A single glutamine on a target helix lay where two binder loops, CDR1 and CDR3, met in the starting model. The target was a tetratricopeptide repeat protein from Streptomyces, possibly one domain of it, and the binder was a nanobody. Every structure and binding effect described here was computed, and none was measured.

Target sequence: MFGASAVETLESCAGLSPVLAWVLDRKDEAVALVGRAVEGRTALLGPTHPSTLIARTYLLEFTAGPGTHPDAGAALVADCRGEVGPGHPITLDAELNHGFALVTAGRQPRALPLVRNVVSGSEHTYGIEHPKTLAARSLLSRVLGELGRFQEAAEQAELVADARTRVLGAGHPWTQWSLDRLAERQRDVDGGRNTGAEVQGETP

Starting nanobody: DVQLVESGGGLVQPGGSLRLSCAASESIFRKYAMAWYRQGPGEQRELVAVIFKSGNATYADSVKGRFTISRDNAKNMVYLLMSNLRPEDTAVYYCNRLRGSPWGQGTQVTVSS

Folding the sequences together gives this model.
């Protein structure tokens, strides 16, 4: 039972949604919860209030998938840039989630410049070993790999695995996940000498 | 042209030390994080240690503190220094790039009295 103001109640609801989605694997509940927060915060505070932008960013994260419209995050990113500016944590989060949405919609060429900018902005704002910077770099690795730029993808994946080993240790699940991604990227480099990769990857 | 050759295995007493060597081709060595794997009798091949191009390393829990992976960029060599060996370290040891295929013949390490 929340005894706080409507704004505090809506912020609490949005804050719970990542726990529901990723820790408790209750994604449908997370979508419903954050959807209500977006609606309530839009009505109370407006669509571009920072608290509303945060909720909209979570909604994009939880709803991105193969059927997601490629421009689903475009308005959100524009609103974040206009309201809090480029390089702001809210903007970087929205841009990362938009980049992920573009990737899942099969628009890797459009995702690439966006994700490169998120990596650069995150390095400046958070530092090179910060979890948010490493998450962005991991998405960059995926985008490069899906574009057939296998050596570049492997180099990004190695930077992530190396950094997570130093920061989180070898046993941490994110470190192990990153080693698996690095292994996949390195297999792509090997397989890139096959017919398809020769057409794309070996011509300068 | 596959250029991964493991050597340095042998019979050793418990508590002993052994250094494995892996000669890697320049093209593989420069492109990839390198790793040692091992396969005990009737077991699946398991990752033992990884060394990144930076020189930073990670280890399986079962060998942490006892094994050291290293690389010599000038010689295109990867090493695994094994200390305080135990009977459960008995395995064929393989060098490869991380997740690599195909595998070499490996080098046998046997720890027994």
């Amino acid at each position: 039972m929340f005894g706080a103001s409507a704004v505090e109640t809506l912020e609490s609801c949005a804050g719970l949604s990542p726990v529901l989605a990723w820790v408790l694997d209750r994604k449908d509940e997370a979508v419903a919860l954050v959807g209500r927060a977006v609606e309530g915060r839009t009505a109370l505070l407006g669509p571009t209030h920072p608290s509303t932008l945060i909720a909209r960013t979570y909604l994009l994260e939880f709803t991105a998938g193969p059927g997601t419209h490629p421009d689903a995050g475009a308005a959100l990113v524009a609103d974040c840039r206009g309201e809090v500016g480029p390089g702001h944590p809210i903007t970087l989060d929205a841009e990362l989630n938009h980049g992920f949405a573009l990737v899942t919609a099969g628009r890797q060429p459009r995702a690439l410049p966006l994700v490169r900018n998120v990596v650069s902005g995150s390095e400046h704002t958070y530092g090179i070993e910060h979890p948010k910077t490493l998450a962005a770099r991991s998405l960059l690795s995926r985008v490069l790999g899906e574009l057939g730029r296998f050596q570049e993808a492997a180099e990004q994946a190695e930077l992530v695995a190396d950094a997570r080993t130093r920061v989180l240790g070898a046993g941490h699940p994110w470190t192990q996940w990153s080693l698996d991604r690095l292994a996949e990227r390195q297999r792509d480099v090997d397989g890139g000498r096959n017919t398809g990769a020769e057409v794309q990857g070996e011509t300068p | 042209d596959v250029q991964l050759v493991e050597s340095g295995g042998g019979l050793v007493q418990p508590g002993g030390s052994l250094r494995l060597s892996c000669a890697a081709s320049e093209s593989i060595f420069r492109k990839y994080a390198m790793a040692w794997y091992r396969q005990g009798p009737g077991e699946q091949r398991e990752l033992v240690a990884v060394i990144f191009k930076s020189g930073n390393a990670t280890y399986a829990d079962s060998v942490k503190g006892r094994f050291t992976i290293s690389r010599d960029n000038a010689k295109n060599m990867v090493y695994l220094l094994m200390s305080n060996l135990r009977p459960e370290d008995t395995a064929v040891y393989y060098c490869n790039r991380l997740r690599g295929s195909p595998w070499g013949q490996g080098t046998q390490v046997t720890v027994s009295s």

Numbering ran sequentially along each chain, not by an antibody scheme; residues named here above 150 belong to the target, and the rest to the binder. The glutamine was Gln186. Near it lay a hydrophobic patch of Leu179, Leu182 and Ala183, with acidic Glu158 and Asp162 facing CDR2 and Asp190 facing the other loops. Each round began from the parent sequence, the best design so far.

Round 1 changed Arg99 to Asn in CDR3, where the arginine had rested on Ala183, close to Arg187. The replacement was flagged for a large predicted affinity gain and entered the parent sequence. Asn99 only grazed Arg187, and Leu98 lost its backbone hydrogen bond to Gln186, so the benefit probably came from relieving repulsion between positive charges.

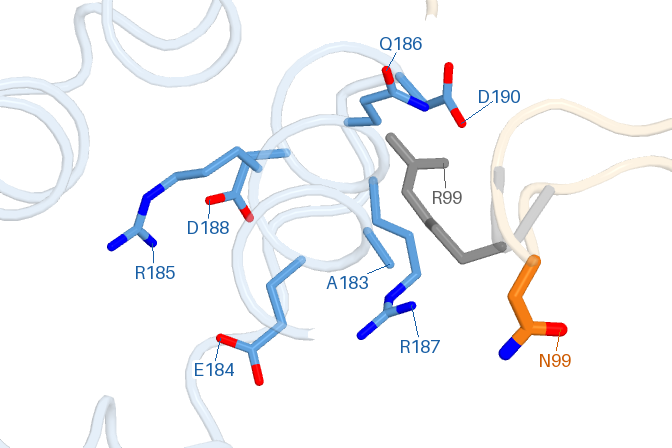
Arg99 to Asn near Ala183 and Arg187, with the old side chain gray, the new one orange and target residues blue. Only one of the repeated predictions is pictured each time, with dashes for its possible hydrogen bonds; only those that persist from model to model count as bonds in the text.

Round 2 combined Tyr59 to Leu in CDR2 with Leu98 to Ile in CDR3. The tyrosine had brushed Ala170, while Leu98 had packed against Leu182 and Ala183. The pair was predicted to be strongly affinity-lowering. Leu59 still brushed Ala170, but Ile98 no longer reached Leu182. Poorer coverage of the patch was a plausible cause, though neither replacement was tested alone.

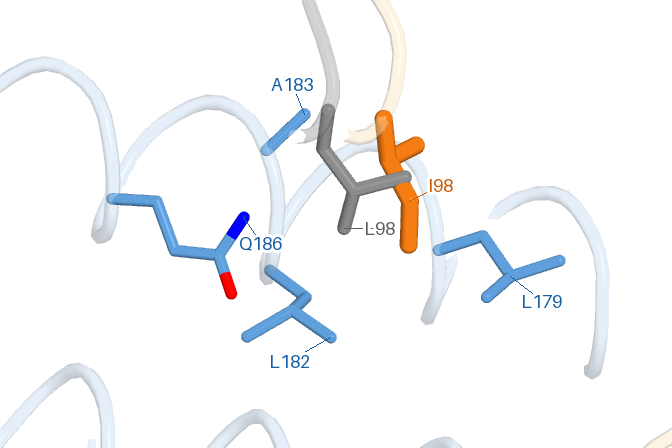
Leu98 to Ile beside Leu179, Leu182, Ala183 and Gln186.

Round 3 changed Tyr32 to Glu in CDR1. The tyrosine had lain against Gln186 and Val189 and hydrogen-bonded to Asp190. Modeling suggested much looser binding than for the parent sequence. No reliable pose emerged, but a carboxylate would probably be unwelcome near Glu158 and Asp190.

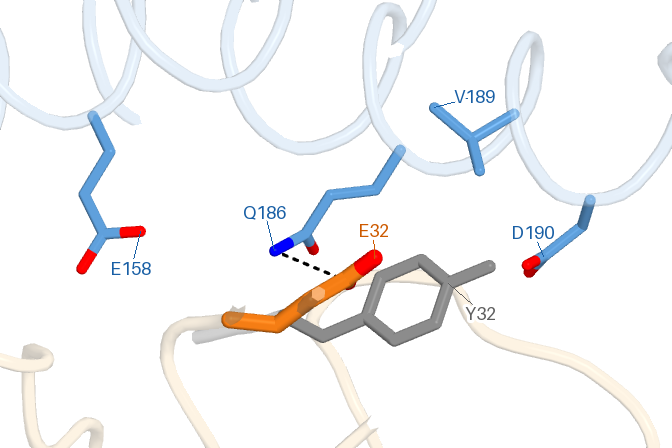
Tyr32 to Glu among Glu158, Gln186, Val189 and Asp190.

Round 4 paired Tyr32 to Ala with Asn99 to Ile, replacing the ring on Gln186 and Val189 and the amide that grazed Arg187. In the computed complex, the variant bound far less favorably. It could not be placed with confidence; alanine may have offered too little surface, but the two effects were inseparable.

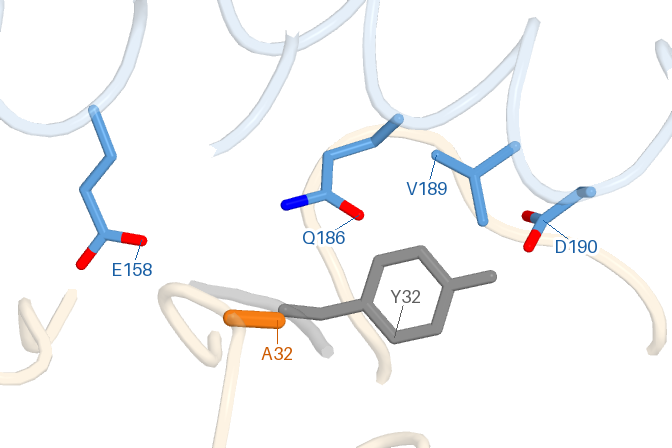
Tyr32 to Ala near Glu158, Gln186, Val189 and Asp190.

Round 5 changed Tyr32 to Trp, enlarging the ring that met Gln186, Val189 and Asp190. This variant was expected to bind much less strongly than the parent sequence. Tryptophan kept the packing on Gln186 and Val189 but lacked the bond to Asp190, and Ala33 lost its backbone hydrogen bond to Gln186. The extra bulk may have displaced the loop.

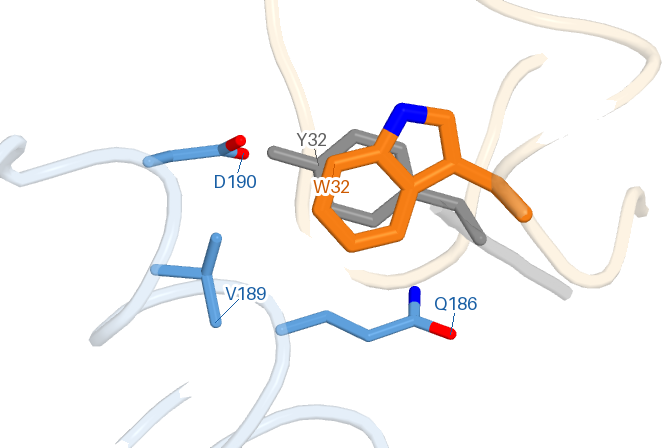
Tyr32 to Trp beside Gln186, Val189 and Asp190.

Round 6 changed Phe52 to Lys in CDR2. The ring had nestled among Glu158, Ala161, Asp162, Thr165, Leu179 and Leu182. The prediction flagged a large affinity loss, and the pose was uncertain. Despite the nearby acids, a flexible, charged chain was probably a poor substitute for a broad hydrophobic ring.

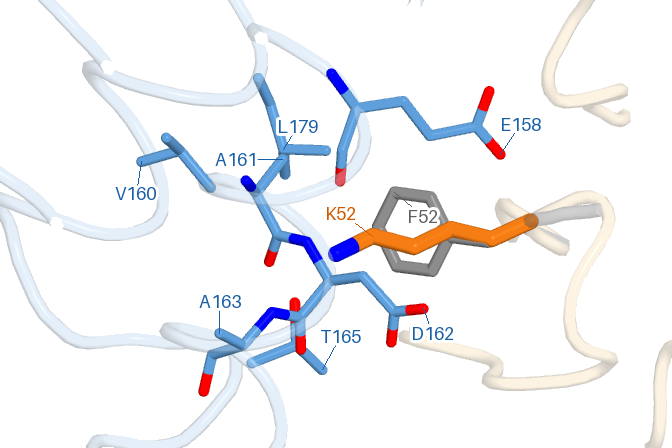
Phe52 to Lys, laid onto the earlier design's pose, near Glu158, Ala161, Asp162, Thr165 and Leu179.

Round 7 changed Ser54 to Lys, at a CDR2 position that had hydrogen-bonded to Asp162. The variant was predicted to be sharply affinity-lowering, and it yielded no dependable pose. Lysine can pair with aspartate, but a spot suited to a short hydroxyl may have lacked room for it.

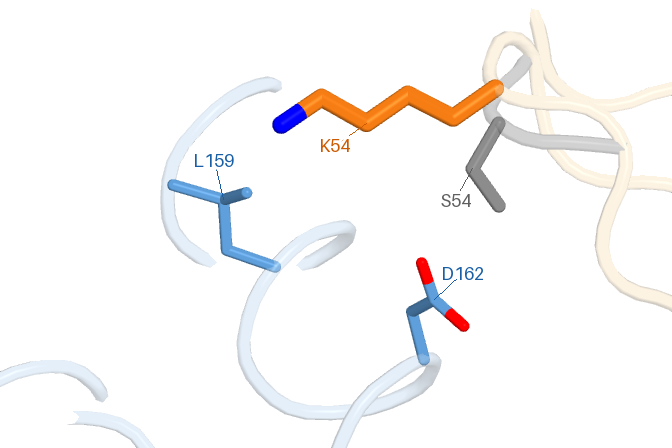
Ser54 to Lys beside Leu159 and Asp162.

Round 8 changed Arg97 to Lys in CDR3, where the arginine had formed a salt bridge with Asp190. The modeled complex suggested looser binding. Yet lysine kept the bridge and packed against Asp190, Leu98 regained its bond to Gln186, and Asn99 met Ala183. These contacts did not explain the loss.

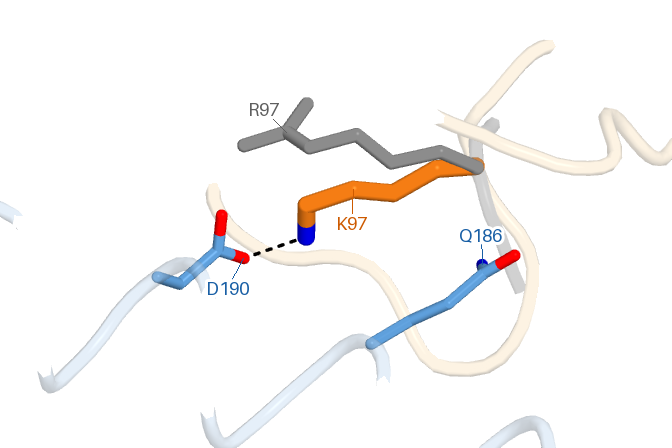
Arg97 to Lys beside Gln186 and Asp190.

Round 9 changed Lys53 to Arg in CDR2. The lysine had engaged Glu158 through packing, a salt bridge and a backbone hydrogen bond. Computed binding was about as favorable as before, and the parent sequence stood. Arginine kept those interactions and added a bridge to Glu155; nearby, Val50 met Leu179 and Asn56 packed on Asp162, while Phe52 left Thr165. Either positive side chain apparently served.

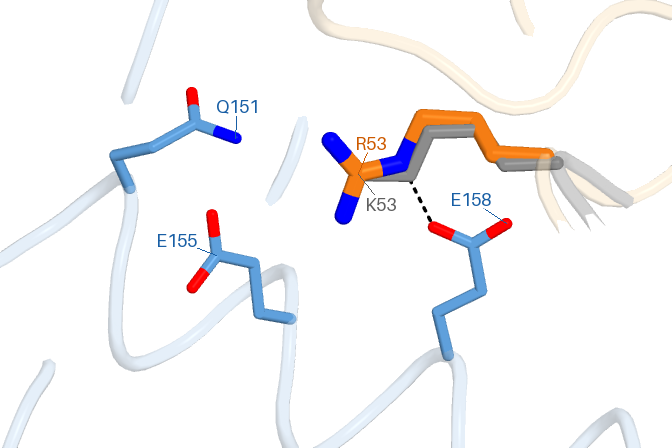
Lys53 to Arg near Gln151, Glu155 and Glu158.

Round 10 changed Phe52 to Leu, replacing the ring that spanned from Glu158 and Asp162 to Leu179 and Leu182. The variant was expected to bind far less strongly, and its placement was unresolved. Taken with the lysine result, this suggested that the position needed the ring's size and flatness as well as hydrophobicity.

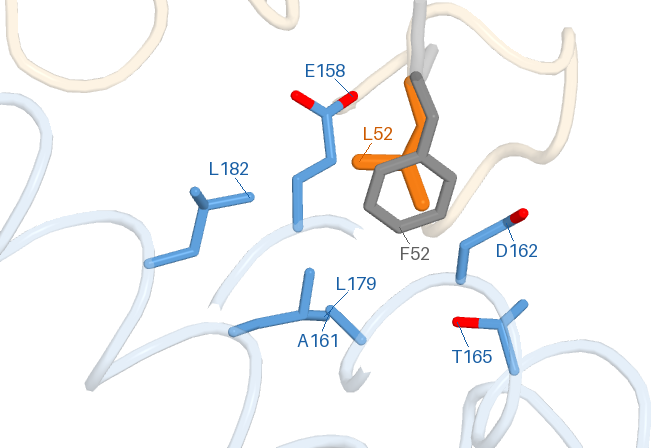
Phe52 to Leu among Glu158, Ala161, Asp162, Thr165, Leu179 and Leu182.

Round 11 changed Asn56 to Arg in CDR2. The asparagine had hydrogen-bonded to both the side chain and backbone of Asp162. A predicted affinity loss was flagged. Arginine formed a salt bridge with Asp162 and lay along it, Thr165 and Arg166. Repulsion from Arg166 and the missing hydrogen bonds probably outweighed the bridge.

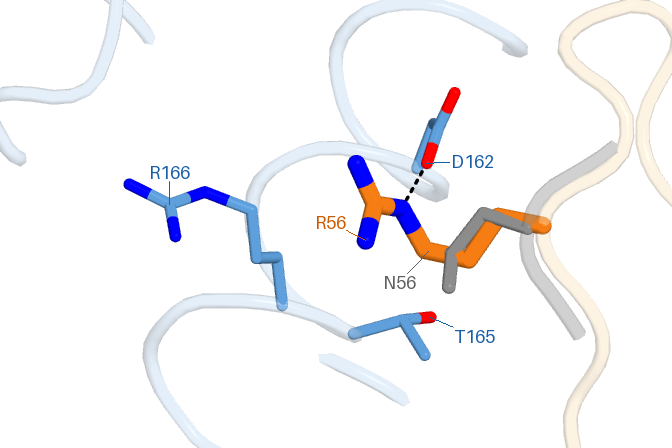
Asn56 to Arg beside Asp162, Thr165 and Arg166.

Round 12 combined Tyr32 to Pro with Ser54 to Ala, affecting the tyrosine's contacts with Gln186, Val189 and Asp190 and the serine's bond to Asp162. The pair was predicted to lower affinity greatly and gave no trustworthy pose. Proline may have distorted CDR1, and alanine had no hydroxyl to offer; either could have been responsible.

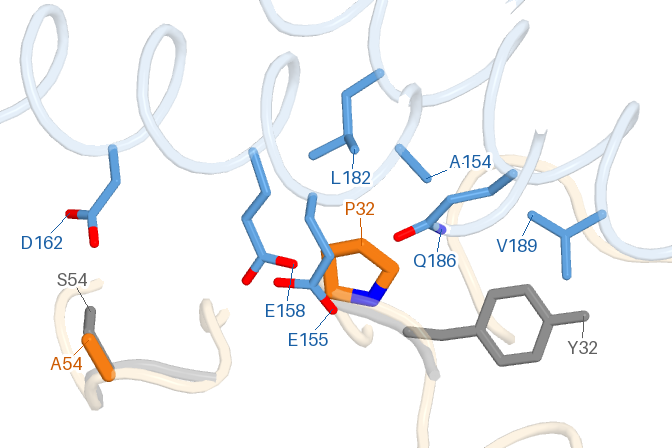
Tyr32 to Pro and Ser54 to Ala, laid onto the earlier design's pose, near Glu158, Asp162, Gln186 and Val189.

Round 13 changed Leu98 to Phe, at the position resting on Leu182 and Ala183. The modeled complex suggested tighter binding, and the replacement joined the parent sequence. The ring kept both contacts and reached Leu179, as did Thr58, while Asn99 settled against Gln186 and Arg187. Fuller burial of the hydrophobic patch was the likely reason.

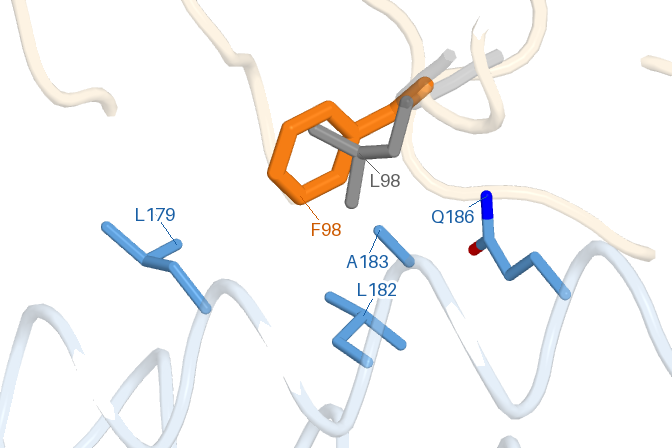
Leu98 to Phe beside Leu179, Leu182, Ala183 and Gln186.

Round 14 changed Ser54 to Arg, again replacing the hydroxyl bonded to Asp162. Computed binding was far less favorable, with no well-defined pose. As with lysine, the long, positive side chain probably did not fit so close to the helix.

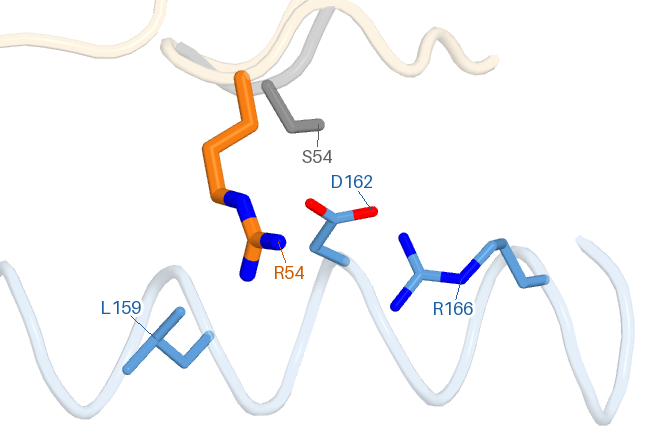
Ser54 to Arg near Leu159, Asp162 and Arg166.

Round 15 combined Tyr32 to Leu with Ser101 to Ile in CDR3. The tyrosine had packed on Gln186, Val189 and Asp190, bonding to the last, while the serine had scarcely reached Asp190. The variant was expected to bind more strongly and became the parent sequence. Leu32 lay against Gln151, Ala154, Glu155 and Gln186. Ile101 packed on Arg187 and Asp190, with a backbone hydrogen bond to the aspartate. Arg30 took over from Lys31 at Gln151 and touched Val189, and Lys53 stopped packing on Glu158. Ile101 may have covered ground the tyrosine vacated, but neither replacement could be credited alone.

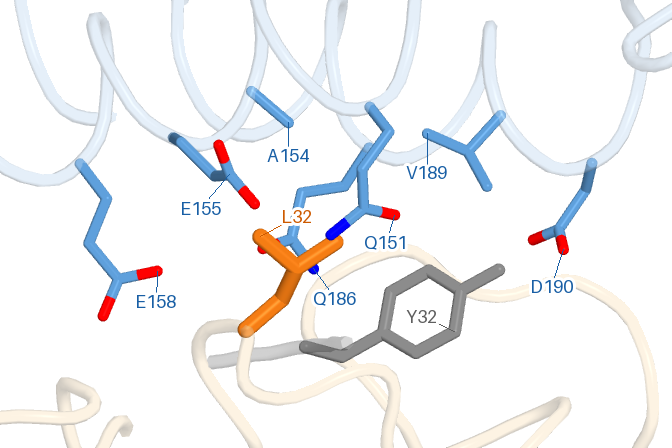
Tyr32 to Leu among Gln151, Ala154, Glu155, Gln186, Val189 and Asp190.

Round 16 paired Leu32 to Ile with Thr58 to Tyr in CDR2. The leucine had spanned Gln151, Ala154, Glu155 and Gln186, and the threonine had touched Thr165 and Ala170. A large predicted affinity loss was flagged. Tyr58 packed on Ala170 and Leu179 and hydrogen-bonded to Gln176, but Ile32 retained only Gln186, and Arg30 lost Gln151 and Val189. Isoleucine's branching near the backbone may have unseated CDR1, although Tyr58 could also have contributed.

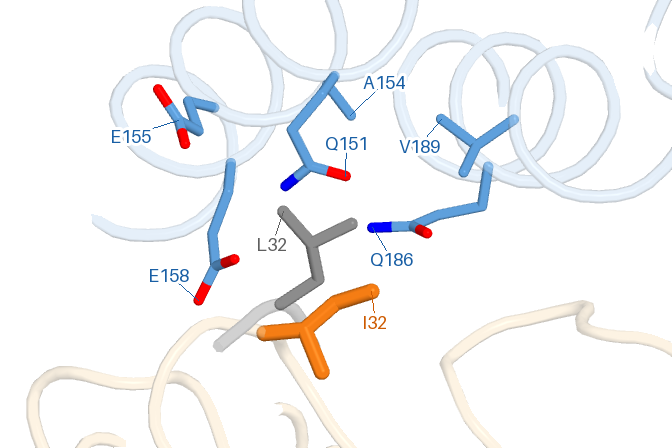
Leu32 to Ile near Gln151, Ala154, Glu155, Gln186 and Val189.

Round 17 changed Ala33 to Ile in CDR1, where the alanine's backbone had hydrogen-bonded to Glu158 and Gln186. The variant was predicted to be strongly affinity-lowering and could not be positioned reliably. A backbone held that close to the target probably left little room for a branched side chain.

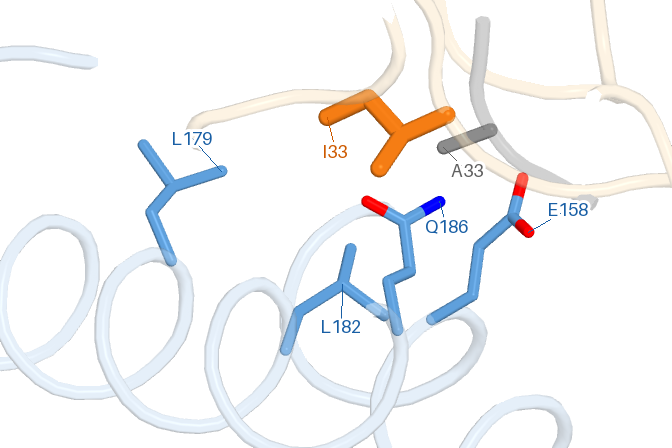
Ala33 to Ile among Glu158, Leu179, Leu182 and Gln186.

The best design overall came from round 15 and carried Tyr32 to Leu, Leu98 to Phe, Arg99 to Asn and Ser101 to Ile. Its interface was modeled with confidence, and its predicted binding was far better than that of the start.

Final nanobody: DVQLVESGGGLVQPGGSLRLSCAASESIFRKLAMAWYRQGPGEQRELVAVIFKSGNATYADSVKGRFTISRDNAKNMVYLLMSNLRPEDTAVYYCNRFNGIPWGQGTQVTVSS

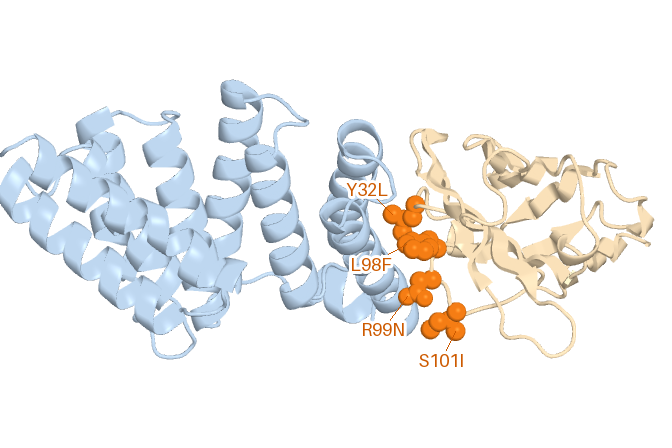
The whole final complex, with the target pale blue, the binder pale orange and side chains that differ from the start as orange spheres.

For this target, the predictions favored phenylalanines at binder positions 52 and 98, covering Leu179 and Leu182. Around them they favored compact residues: Ala33, with its backbone bonded to Glu158 and Gln186, and Ser54 and Asn56 bonded to Asp162. Arginine suited position 97 opposite Asp190, either lysine or arginine suited 53, and neutral asparagine suited 99 beside Arg187. Leucine at 32 was favored together with isoleucine at 101, whereas glutamate or tryptophan at 32 fared poorly. The predictions argued against losing the ring at 52, adding bulk at 33 or 54, and placing positive charge near Arg166 or Arg187, even when an acidic partner was within reach.